# Mutational analysis of a nanobody against CDP-diacylglycerol pyrophosphatase

The target is CDP-diacylglycerol pyrophosphatase, an enzyme of phospholipid metabolism from Enterobacteriaceae. The site consists mostly of loops, with adjoining strand and helix segments, and mixes acidic and nonpolar residues.

Target sequence: MVRHRKKYLGLFFAVLVVAGAAGGWYWHEREWKAGALWRIVSEKCVPGEQKNHNPAPCKEVNLQQGYVLLKDLNGPLQFLLMPVERITGIESPELLSPTTPNFFWDAWHERGVMAEKRGAPVPDTAISLAINSPTGRTQNQLHIHISCLRNDIRQTIDKFQYAVGAQWQPFPDNLAGEEWLARTLTPEELKNQSLFINFAQQVGGAAKQMGHFSLALVALKSGKLLALATERDLLHGNPASAEVLQDHTCAILTTPETQKP

Starting nanobody (VHH) sequence: DVQLVESGGGLVQPGGSLRLSCAASGRTLSTLSMGWFRQAPGKEREFIGAISRSGGSTYYALSEKGRFTISRDNSKNTLYLQMNSLRPEDTAVYYCAAREGVGVYRFRYDYWGQGTLVTVSS

The predicted pose of the binder on its target:
């Protein structure tokens, strides 16, 4: 009996060691794959621009303003705005420093690349910016998705756009089946203060929990902007992915307009 | 696990004021975002307003128009609704509600009190 217990205890320990090693290998592979965008920025785009004035595979490298612009493979008009520095995402404390570049403004300013790629106008009301939370993304280099807004989301926003004021408040309806905080702002306000800093300062407790949120930005017919935030709620199936508001096929650009956007 | 118990309801004349309390037990209010709702007879439950987990952000539905104030006292583990300039249309059962999360919310409250009746009548 004692001899059998010692054998089973040794086998149990060996199984735990193997399971631990397998778990370590799995996490290493997952971490490596999550670094693919960072390697594109740091090993290709930035060095190629510095050495040869060739930002490829990036569309643009802006060293002075601290970002790159990459055409994403998914969809005809999707681009990613990413820092030249290593910043993992919305959870990064650097985003709350006043010296960090205003990446949401940079993405909004660069939105014209969609029309350039399309060879035709892309109205502001068809565009959406999105940054996912850590639970809503697969890459650990901060990236703001510049892409088309879903047509059904455009319609819901148009219905309620005058119900949302300049302070963060609940959006009056669900968007993509999720609950959102919303505020209106002008393009000048976006330029003058980082949306990350504004959100952290104006939504009580958010500064300590930025990684639980995902942010989006869309245009209103008035010429103002609508900022949207969703909070992670894993119990109800919300990983905090603002990309759910986007349609990378850009169907909104081909849908007949029965009323103006 | 949190239990919410409203109190302070009753009969009040038009133009009067009333302060509702919501006592929480099982968890501290500092871990929860809180909201106030009401339901008049024959009507759907109506959102009044919400306060963030930190207490630093409040939001009020347009219909209250500055007559109602939400506050909290974390040392007493209690949420308050101050109602001023009451009208007969404010007659309803008033509920406090709580949820996980940091901000102010209109939807998806998981914990509810049993309600307290407010009657505004001359």
């Amino acid at each position: 009996m004692v001899r059998h217990r010692k054998k089973y205890l040794g086998l149990f320990f060996a199984v735990l060691v193997v399971a631990g090693a397998a778990g370590g290998w799995y996490w290493h592979e997952r971490e490596w794959k999550a670094g693919a965008l960072w390697r594109i920025v740091s090993e290709k785009c930035v060095p190629g621009e510095q050495k040869n004035h060739n930002p490829a595979p990036c569309k643009e490298v802006n060293l002075q303003q601290g970002y790159v612009l990459l055409k994403d493979l998914n969809g005809p008009l999707q681009f990613l705005l990413m820092p030249v520095e290593r910043i993992t995402g919305i959870e990064s404390p650097e985003l709350l420093s006043p010296t960090t570049p205003n990446f949401f403004w940079d993405a909004w300013h660069e939105r014209g690349v969609m029309a350039e790629k399309r060879g035709a106008p892309v109205p502001d009301t068809a565009i959406s910016l999105a940054i996912n939370s850590p639970t809503g993304r697969t890459q650990n280099q901060l990236h703001i998705h510049i892409s088309c807004l879903r047509n059904d989301i455009r319609q819901t926003i148009d219905k309620f756009q005058y119900a949302v004021g300049a302070q963060w408040q609940p959006f009056p309806d669900n968007l993509a089946g999720e609950e959102w905080l919303a505020r209106t702002l002008t393009p000048e306000e976006l330029k003058n203060q980082s949306l990350f800093i504004n959100f952290a300062q104006q939504v009580g407790g958010a500064a300590k929990q930025m990684g639980h949120f995902s942010l989006a930005l869309v245009a209103l017919k008035s010429g103002k902007l609508l900022a949207l935030a969703t909070e992670r709620d894993l119990l109800h199936g919300n990983p905090a992915s603002a990309e759910v508001l986007q349609d990378h096929t850009c169907a909104i650009l081909t849908t007949p307009e029965t009323q103006k956007p | 696990d949190v239990q919410l118990v409203e109190s302070g309801g009753g009969l009040v004349q038009p133009g009067g004021s009333l302060r509702l309390s919501c006592a929480a037990s099982g968890r501290t209010l500092s871990t929860l975002s809180m909201g106030w709702f009401r339901q008049a007879p024959g009507k759907e439950r109506e959102f009044i307003g919400a306060i963030s987990r930190s207490g630093g952000s409040t939001y009020y539905a347009l219909s209250e128009k500055g007559r109602f104030t939400i506050s909290r006292d974390n040392s007493k583990n209690t949420l308050y609704l101050q109602m001023n300039s009451l009208r007969p249309e404010d007659t309803a059962v008033y509920y406090c509600a709580a949820r996980e999360g940091v901000g102010v919310y209109r939807f998806r409250y998981d914990y509810w009190g049993q309600g307290t009746l407010v009657t505004v009548s001359s």

All structures and binding outcomes here are computational predictions, not assay measurements. Residues are numbered sequentially along each chain, not by an antibody scheme. Each step mutates the parent, the best binder so far, and is compared with it.

## Step 1: Arg106Asn

Arg106Asn in CDR3 makes predicted binding much weaker. The arginine rests against target Pro170, whereas the variant cannot be placed reliably. Asparagine may be too short to cover the proline ring.

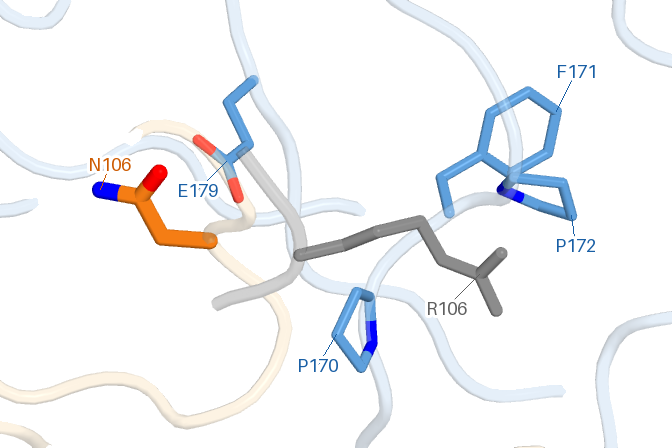
Arg106Asn on the parent's pose, with the old side chain gray, the new one orange, and target Pro170, Phe171, Pro172 and Glu179 blue. These views use one predicted model apiece and draw its polar contacts as dashes; the text goes by what most predictions agree on, which may be fewer bonds.

## Step 2: Ser33Thr/Met34Thr

With Ser33Thr/Met34Thr in CDR1, the design ranks worse. Its placement becomes uncertain, although neither original residue contacts the target consistently, so the contacts do not explain the loss.

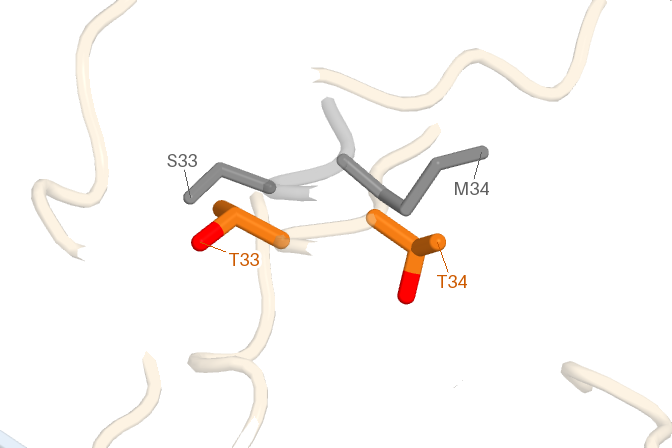
Ser33Thr/Met34Thr, with no target residue near enough to show.

## Step 3: Tyr59Ile/Tyr105Asn

Predicted affinity after Tyr59Ile/Tyr105Asn falls sharply. In the parent, CDR2 Tyr59 lies against target Gln169 and Pro170, while CDR3 Tyr105 contacts target Glu179 and hydrogen-bonds to Glu231. No dependable binding mode remains, and either mutation could be responsible.

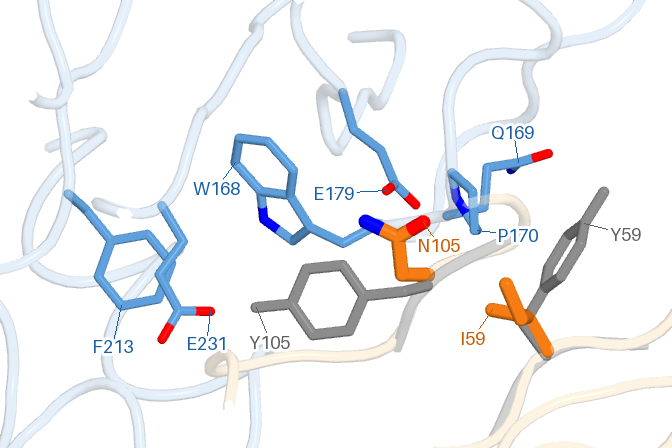
Tyr59Ile/Tyr105Asn on the parent's pose, with target Gln169, Pro170, Glu179 and Glu231.

## Step 4: Arg53Asn

The CDR2 variant Arg53Asn is predicted to bind more weakly. Arginine only grazes target Gln209, yet the variant's position is poorly defined. Losing positive charge near an acidic site may contribute.

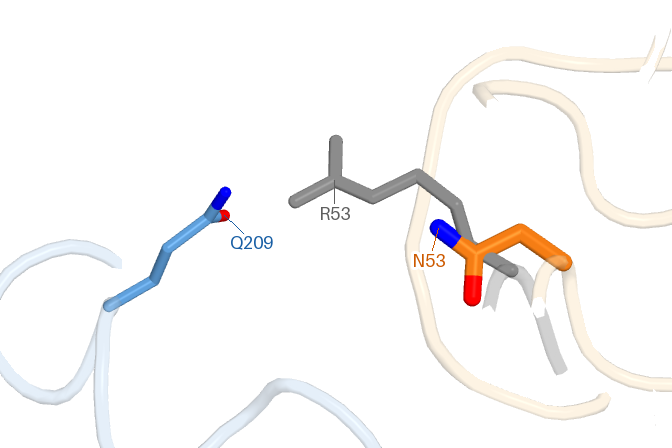
Arg53Asn with target Gln209.

## Step 5: Phe107Arg

Phe107Arg in CDR3 ranks better and is carried forward. Arginine keeps the phenylalanine's packing and backbone hydrogen bond with target Glu179 but gives up packing against Pro172 and Asp173. Binder Arg108 also gains contact with target His236. A cation plausibly suits these acidic surroundings better than an aromatic ring, although no new salt bridge appears at this step.

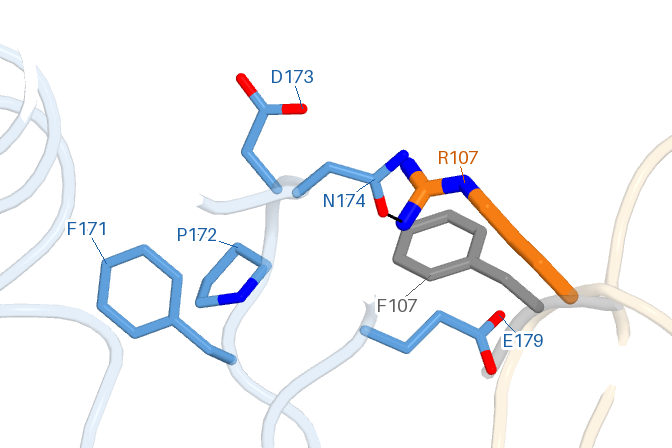
Phe107Arg with target Pro172, Asp173 and Glu179.

## Step 6: Tyr105Gly

Tyr105Gly is predicted to bind far worse than the new parent. Tyrosine lies against target Glu179 and Glu231 and hydrogen-bonds to the latter. Glycine removes that side chain, which probably explains why no convincing complex emerges.

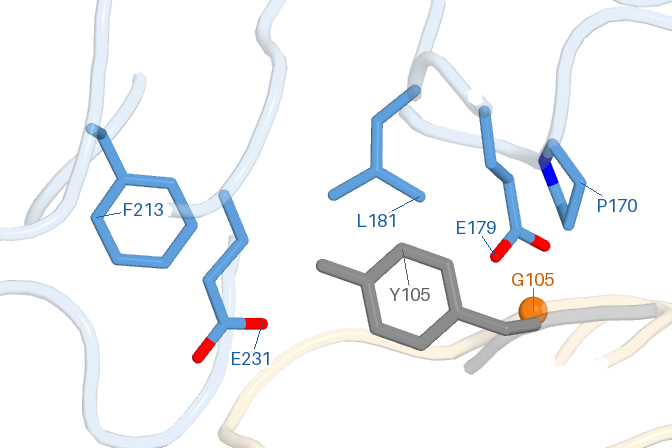
Tyr105Gly with target Glu179, Leu181 and Glu231.

## Step 7: Tyr105Phe

With Tyr105Phe, predicted affinity falls steeply. The ring is retained, but the binder has no reliable placement. This suggests that the hydroxyl, the likely partner of target Glu231, matters in its own right.

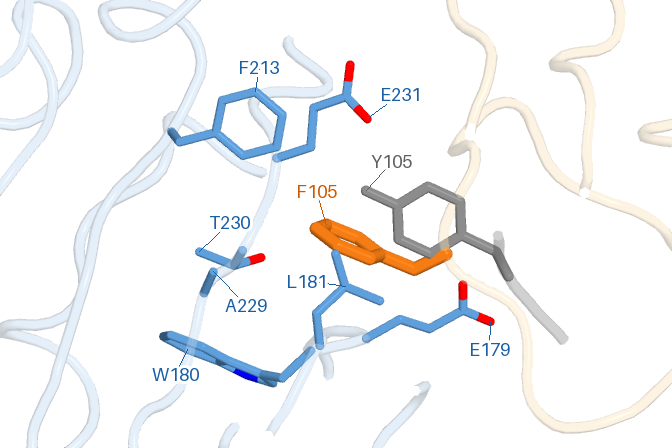
Tyr105Phe with target Glu179, Trp180, Leu181 and Glu231.

## Step 8: Gly103Lys

Gly103Lys in CDR3 ranks far worse. Glycine only brushes target Glu231, and with lysine the binding mode is unresolved. Despite its complementary charge, lysine may be too long for this space.

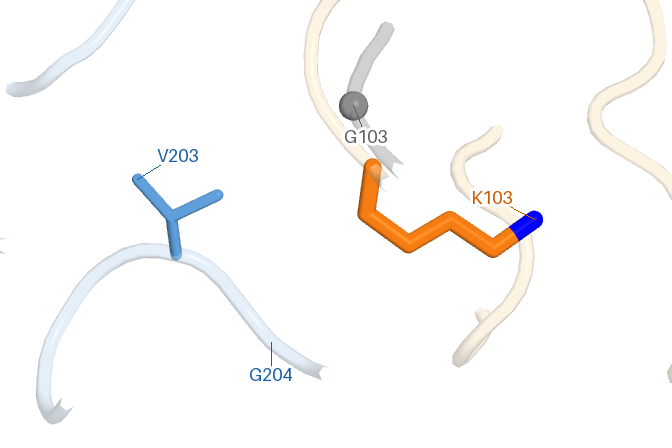
Gly103Lys on the parent's pose, with target Val203 and Gly204.

## Step 9: Arg106Asn/Arg107Ser

For Arg106Asn/Arg107Ser, predicted binding is much weaker. In the parent, Arg106 covers target Pro170 and Pro172 and hydrogen-bonds to the Pro172 backbone, while Arg107 holds target Glu179. The variant cannot be positioned with confidence. Arg106Asn alone is already damaging in step 1, so the serine's share is unknown.

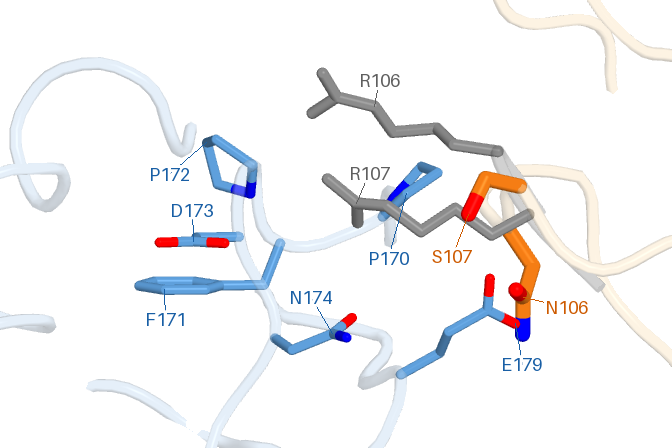
Arg106Asn/Arg107Ser on the parent's pose, with target Pro170, Pro172, Asp173 and Glu179.

## Step 10: Arg107Pro

The Arg107Pro variant is predicted to bind far more weakly. Both phenylalanine and arginine here hydrogen-bond to target Glu179 through their backbone. Proline lacks the amide hydrogen and restricts loop shape, either of which could explain the variant's uncertain placement.

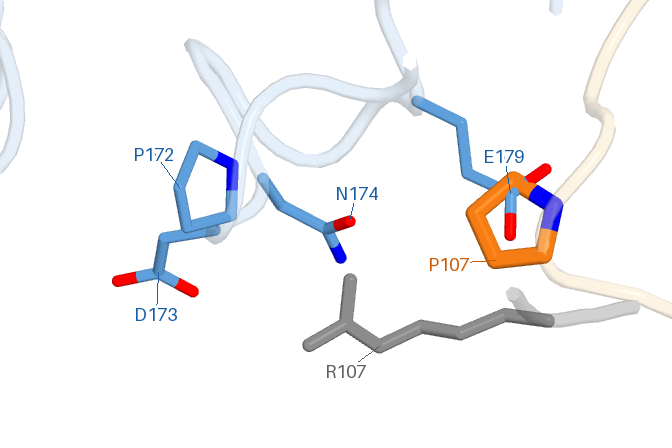
Arg107Pro on the parent's pose, with target Pro172, Asp173 and Glu179.

## Step 11: Val102Ile/Gly103Ser

With Val102Ile/Gly103Ser in CDR3, predicted affinity rises greatly, and this design becomes the parent. Like valine, isoleucine contacts target Gly205 and makes a backbone hydrogen bond to Glu231, but it trades Gln209 for the nonpolar Ala206 and Phe213. Where glycine made only slight contact, serine fits against target Leu181 and Glu231, hydrogen-bonding to the glutamate through backbone and side chain.

Nearby, binder Arg99 moves its salt bridge from target Glu179 to Glu231. Binder Tyr105 loses its bond to the target Glu231 side chain, gaining one to the Glu179 backbone and contact with Trp180. Closer nonpolar packing and new hydrogen bonds may both help, but neither mutation is tested alone.

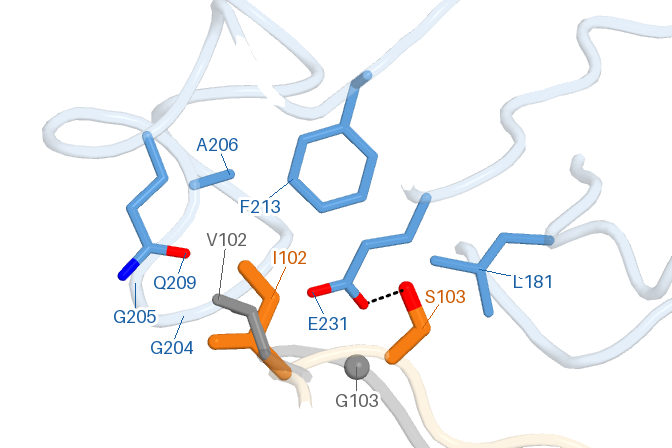
Val102Ile/Gly103Ser with target Leu181, Gly205, Ala206, Phe213 and Glu231.

## Step 12: Ile102Arg/Ser103Lys

Ile102Arg/Ser103Lys ranks far worse. The parent's fit against target Ala206, Phe213, Leu181 and Glu231 gives way to an ill-defined complex. Long, charged side chains probably cannot settle into this partly nonpolar patch, consistent with step 8.

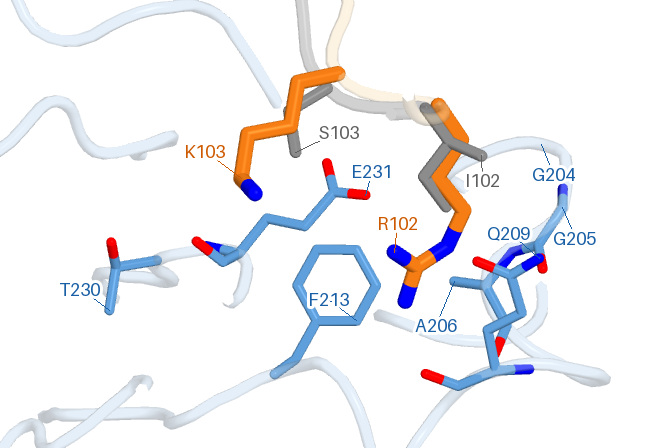
Ile102Arg/Ser103Lys on the parent's pose, with target Gly205, Ala206, Phe213 and Glu231.

## Step 13: Tyr105Phe

Repeated on the current parent, Tyr105Phe makes predicted binding far weaker. Tyrosine now lies along target Glu179, Trp180 and Leu181 and hydrogen-bonds to the backbones of Glu179 and Glu231. The variant lacks a trustworthy placement, again pointing to the hydroxyl.

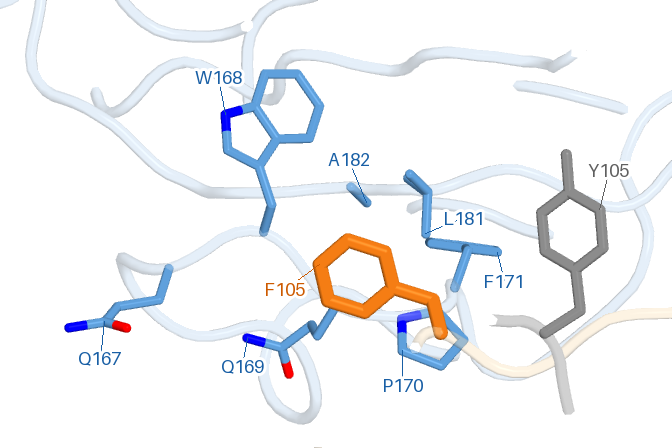
Tyr105Phe on the parent's pose, with target Trp168, Pro170, Phe171 and Leu181.

## Step 14: Val104Ile/Tyr105Phe

The CDR3 pair Val104Ile/Tyr105Phe is predicted to bind much worse. In the parent, valine sits against target Pro170 while tyrosine bonds to the target backbone. The variant's binding mode is uncertain, and the missing hydroxyl could account for that alone.

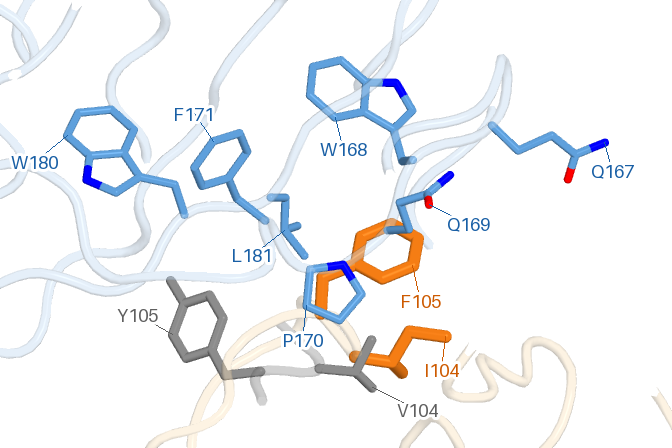
Val104Ile/Tyr105Phe on the parent's pose, with target Pro170, Trp180 and Leu181.

## Step 15: Tyr105Phe/Arg108Gly

With Tyr105Phe/Arg108Gly in CDR3, predicted affinity falls. Phenylalanine keeps the packing against target Glu179, Trp180 and Leu181 but loses the tyrosine's hydrogen bonds. Glycine loses the arginine's backbone bond to target Glu179 and most of its contact with His236, while binder Arg106 gains a backbone bond to that glutamate. The loss is milder than with Tyr105Phe alone, perhaps because glycine lets the loop adjust.

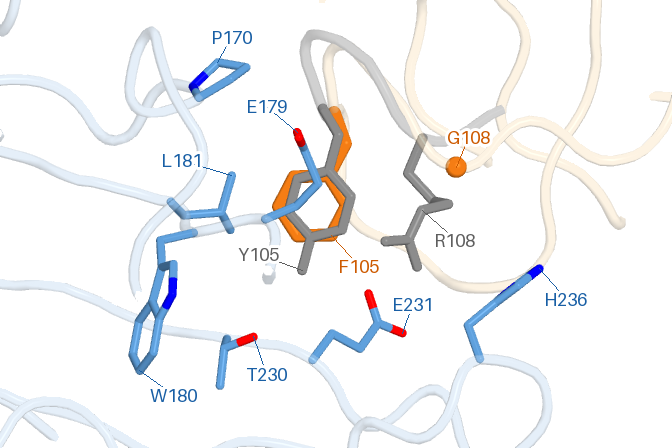
Tyr105Phe/Arg108Gly with target Glu179, Trp180, Leu181, Glu231 and His236.

## Step 16: Ser54Asp/Val104Ile

Ser54Asp/Val104Ile is predicted to bind more tightly, and both mutations are kept. In CDR2, serine rests against target Gly204, whereas aspartate only skims Gly204 and Gly205. In CDR3, valine's packing against target Pro170 becomes a light isoleucine contact with Pro170 and Leu181. Binder Arg106 gains a backbone hydrogen bond to target Glu179, and binder Asp110 loses its hydrogen bond to target His236. These contacts do not clearly explain the gain, and neither mutation can be credited separately.

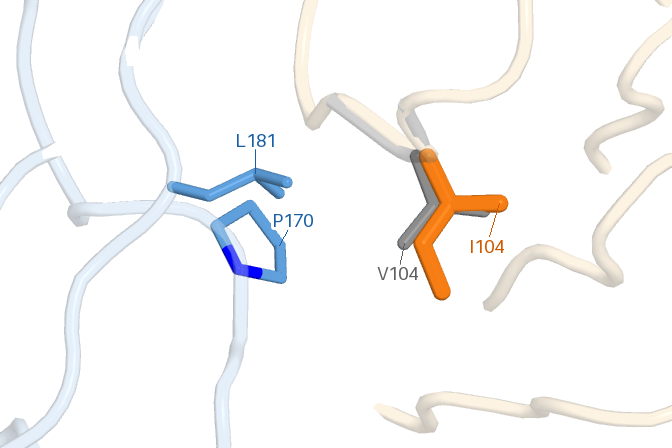
Val104Ile with target Pro170 and Leu181.

## Step 17: Arg106His

Arg106His ranks far worse. Arginine spans target Pro170 and Pro172 while its backbone bonds to Glu179, but the histidine variant finds no well-defined position. Like asparagine, histidine may lack the necessary reach or positive charge.

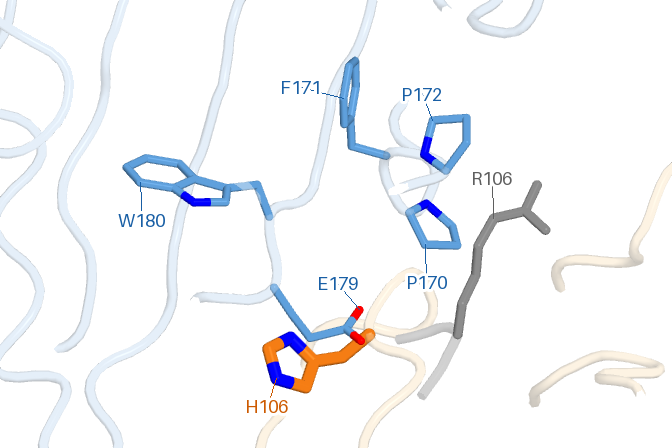
Arg106His on the parent's pose, with target Pro170, Pro172 and Glu179.

## Final design: Ser54Asp/Val102Ile/Gly103Ser/Val104Ile/Phe107Arg

The best design is that of step 16, which also carries the mutations from steps 5 and 11. It is predicted to bind far better than the starting nanobody, and its interface is modelled with confidence.

Final sequence: DVQLVESGGGLVQPGGSLRLSCAASGRTLSTLSMGWFRQAPGKEREFIGAISRDGGSTYYALSEKGRFTISRDNSKNTLYLQMNSLRPEDTAVYYCAAREGISIYRRRYDYWGQGTLVTVSS

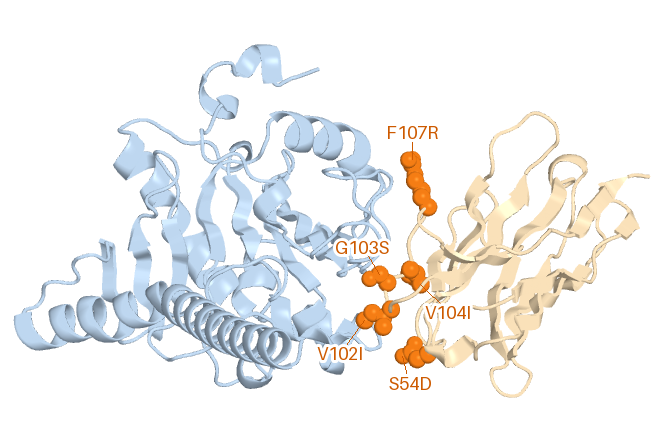
The final complex, with the target pale blue, the binder pale orange and side chains that differ from the start as orange spheres.

## What this target wants from a binder

The predictions favor an interface carried by CDR3. At binder position 102 they favor a branched nonpolar residue against target Ala206 and Phe213, paired with a small hydrogen-bonding residue at 103 facing target Glu231. Binder position 105 calls for tyrosine, hydroxyl included, and 106 for arginine across target Pro170 and Pro172.

Positive charge appears to suit the surrounding acids. In the final model, binder Arg99, Arg107 and Arg108 form salt bridges with target Glu231, Asp173 and Glu178, respectively. The backbone of binder residues 106 to 108 bonds to target Glu179, and binder Tyr59 adds packing against target Gln169 and Pro170. Binder Asp54 and Ile104 are supported only as a pair.

Within the binder, the predictions disfavor long cationic side chains in the 102–103 segment, proline at 107, and every tested replacement of Tyr105 or Arg106. They also caution against treating residues with little target contact as free to change, since Arg53Asn and Ser33Thr/Met34Thr both rank worse.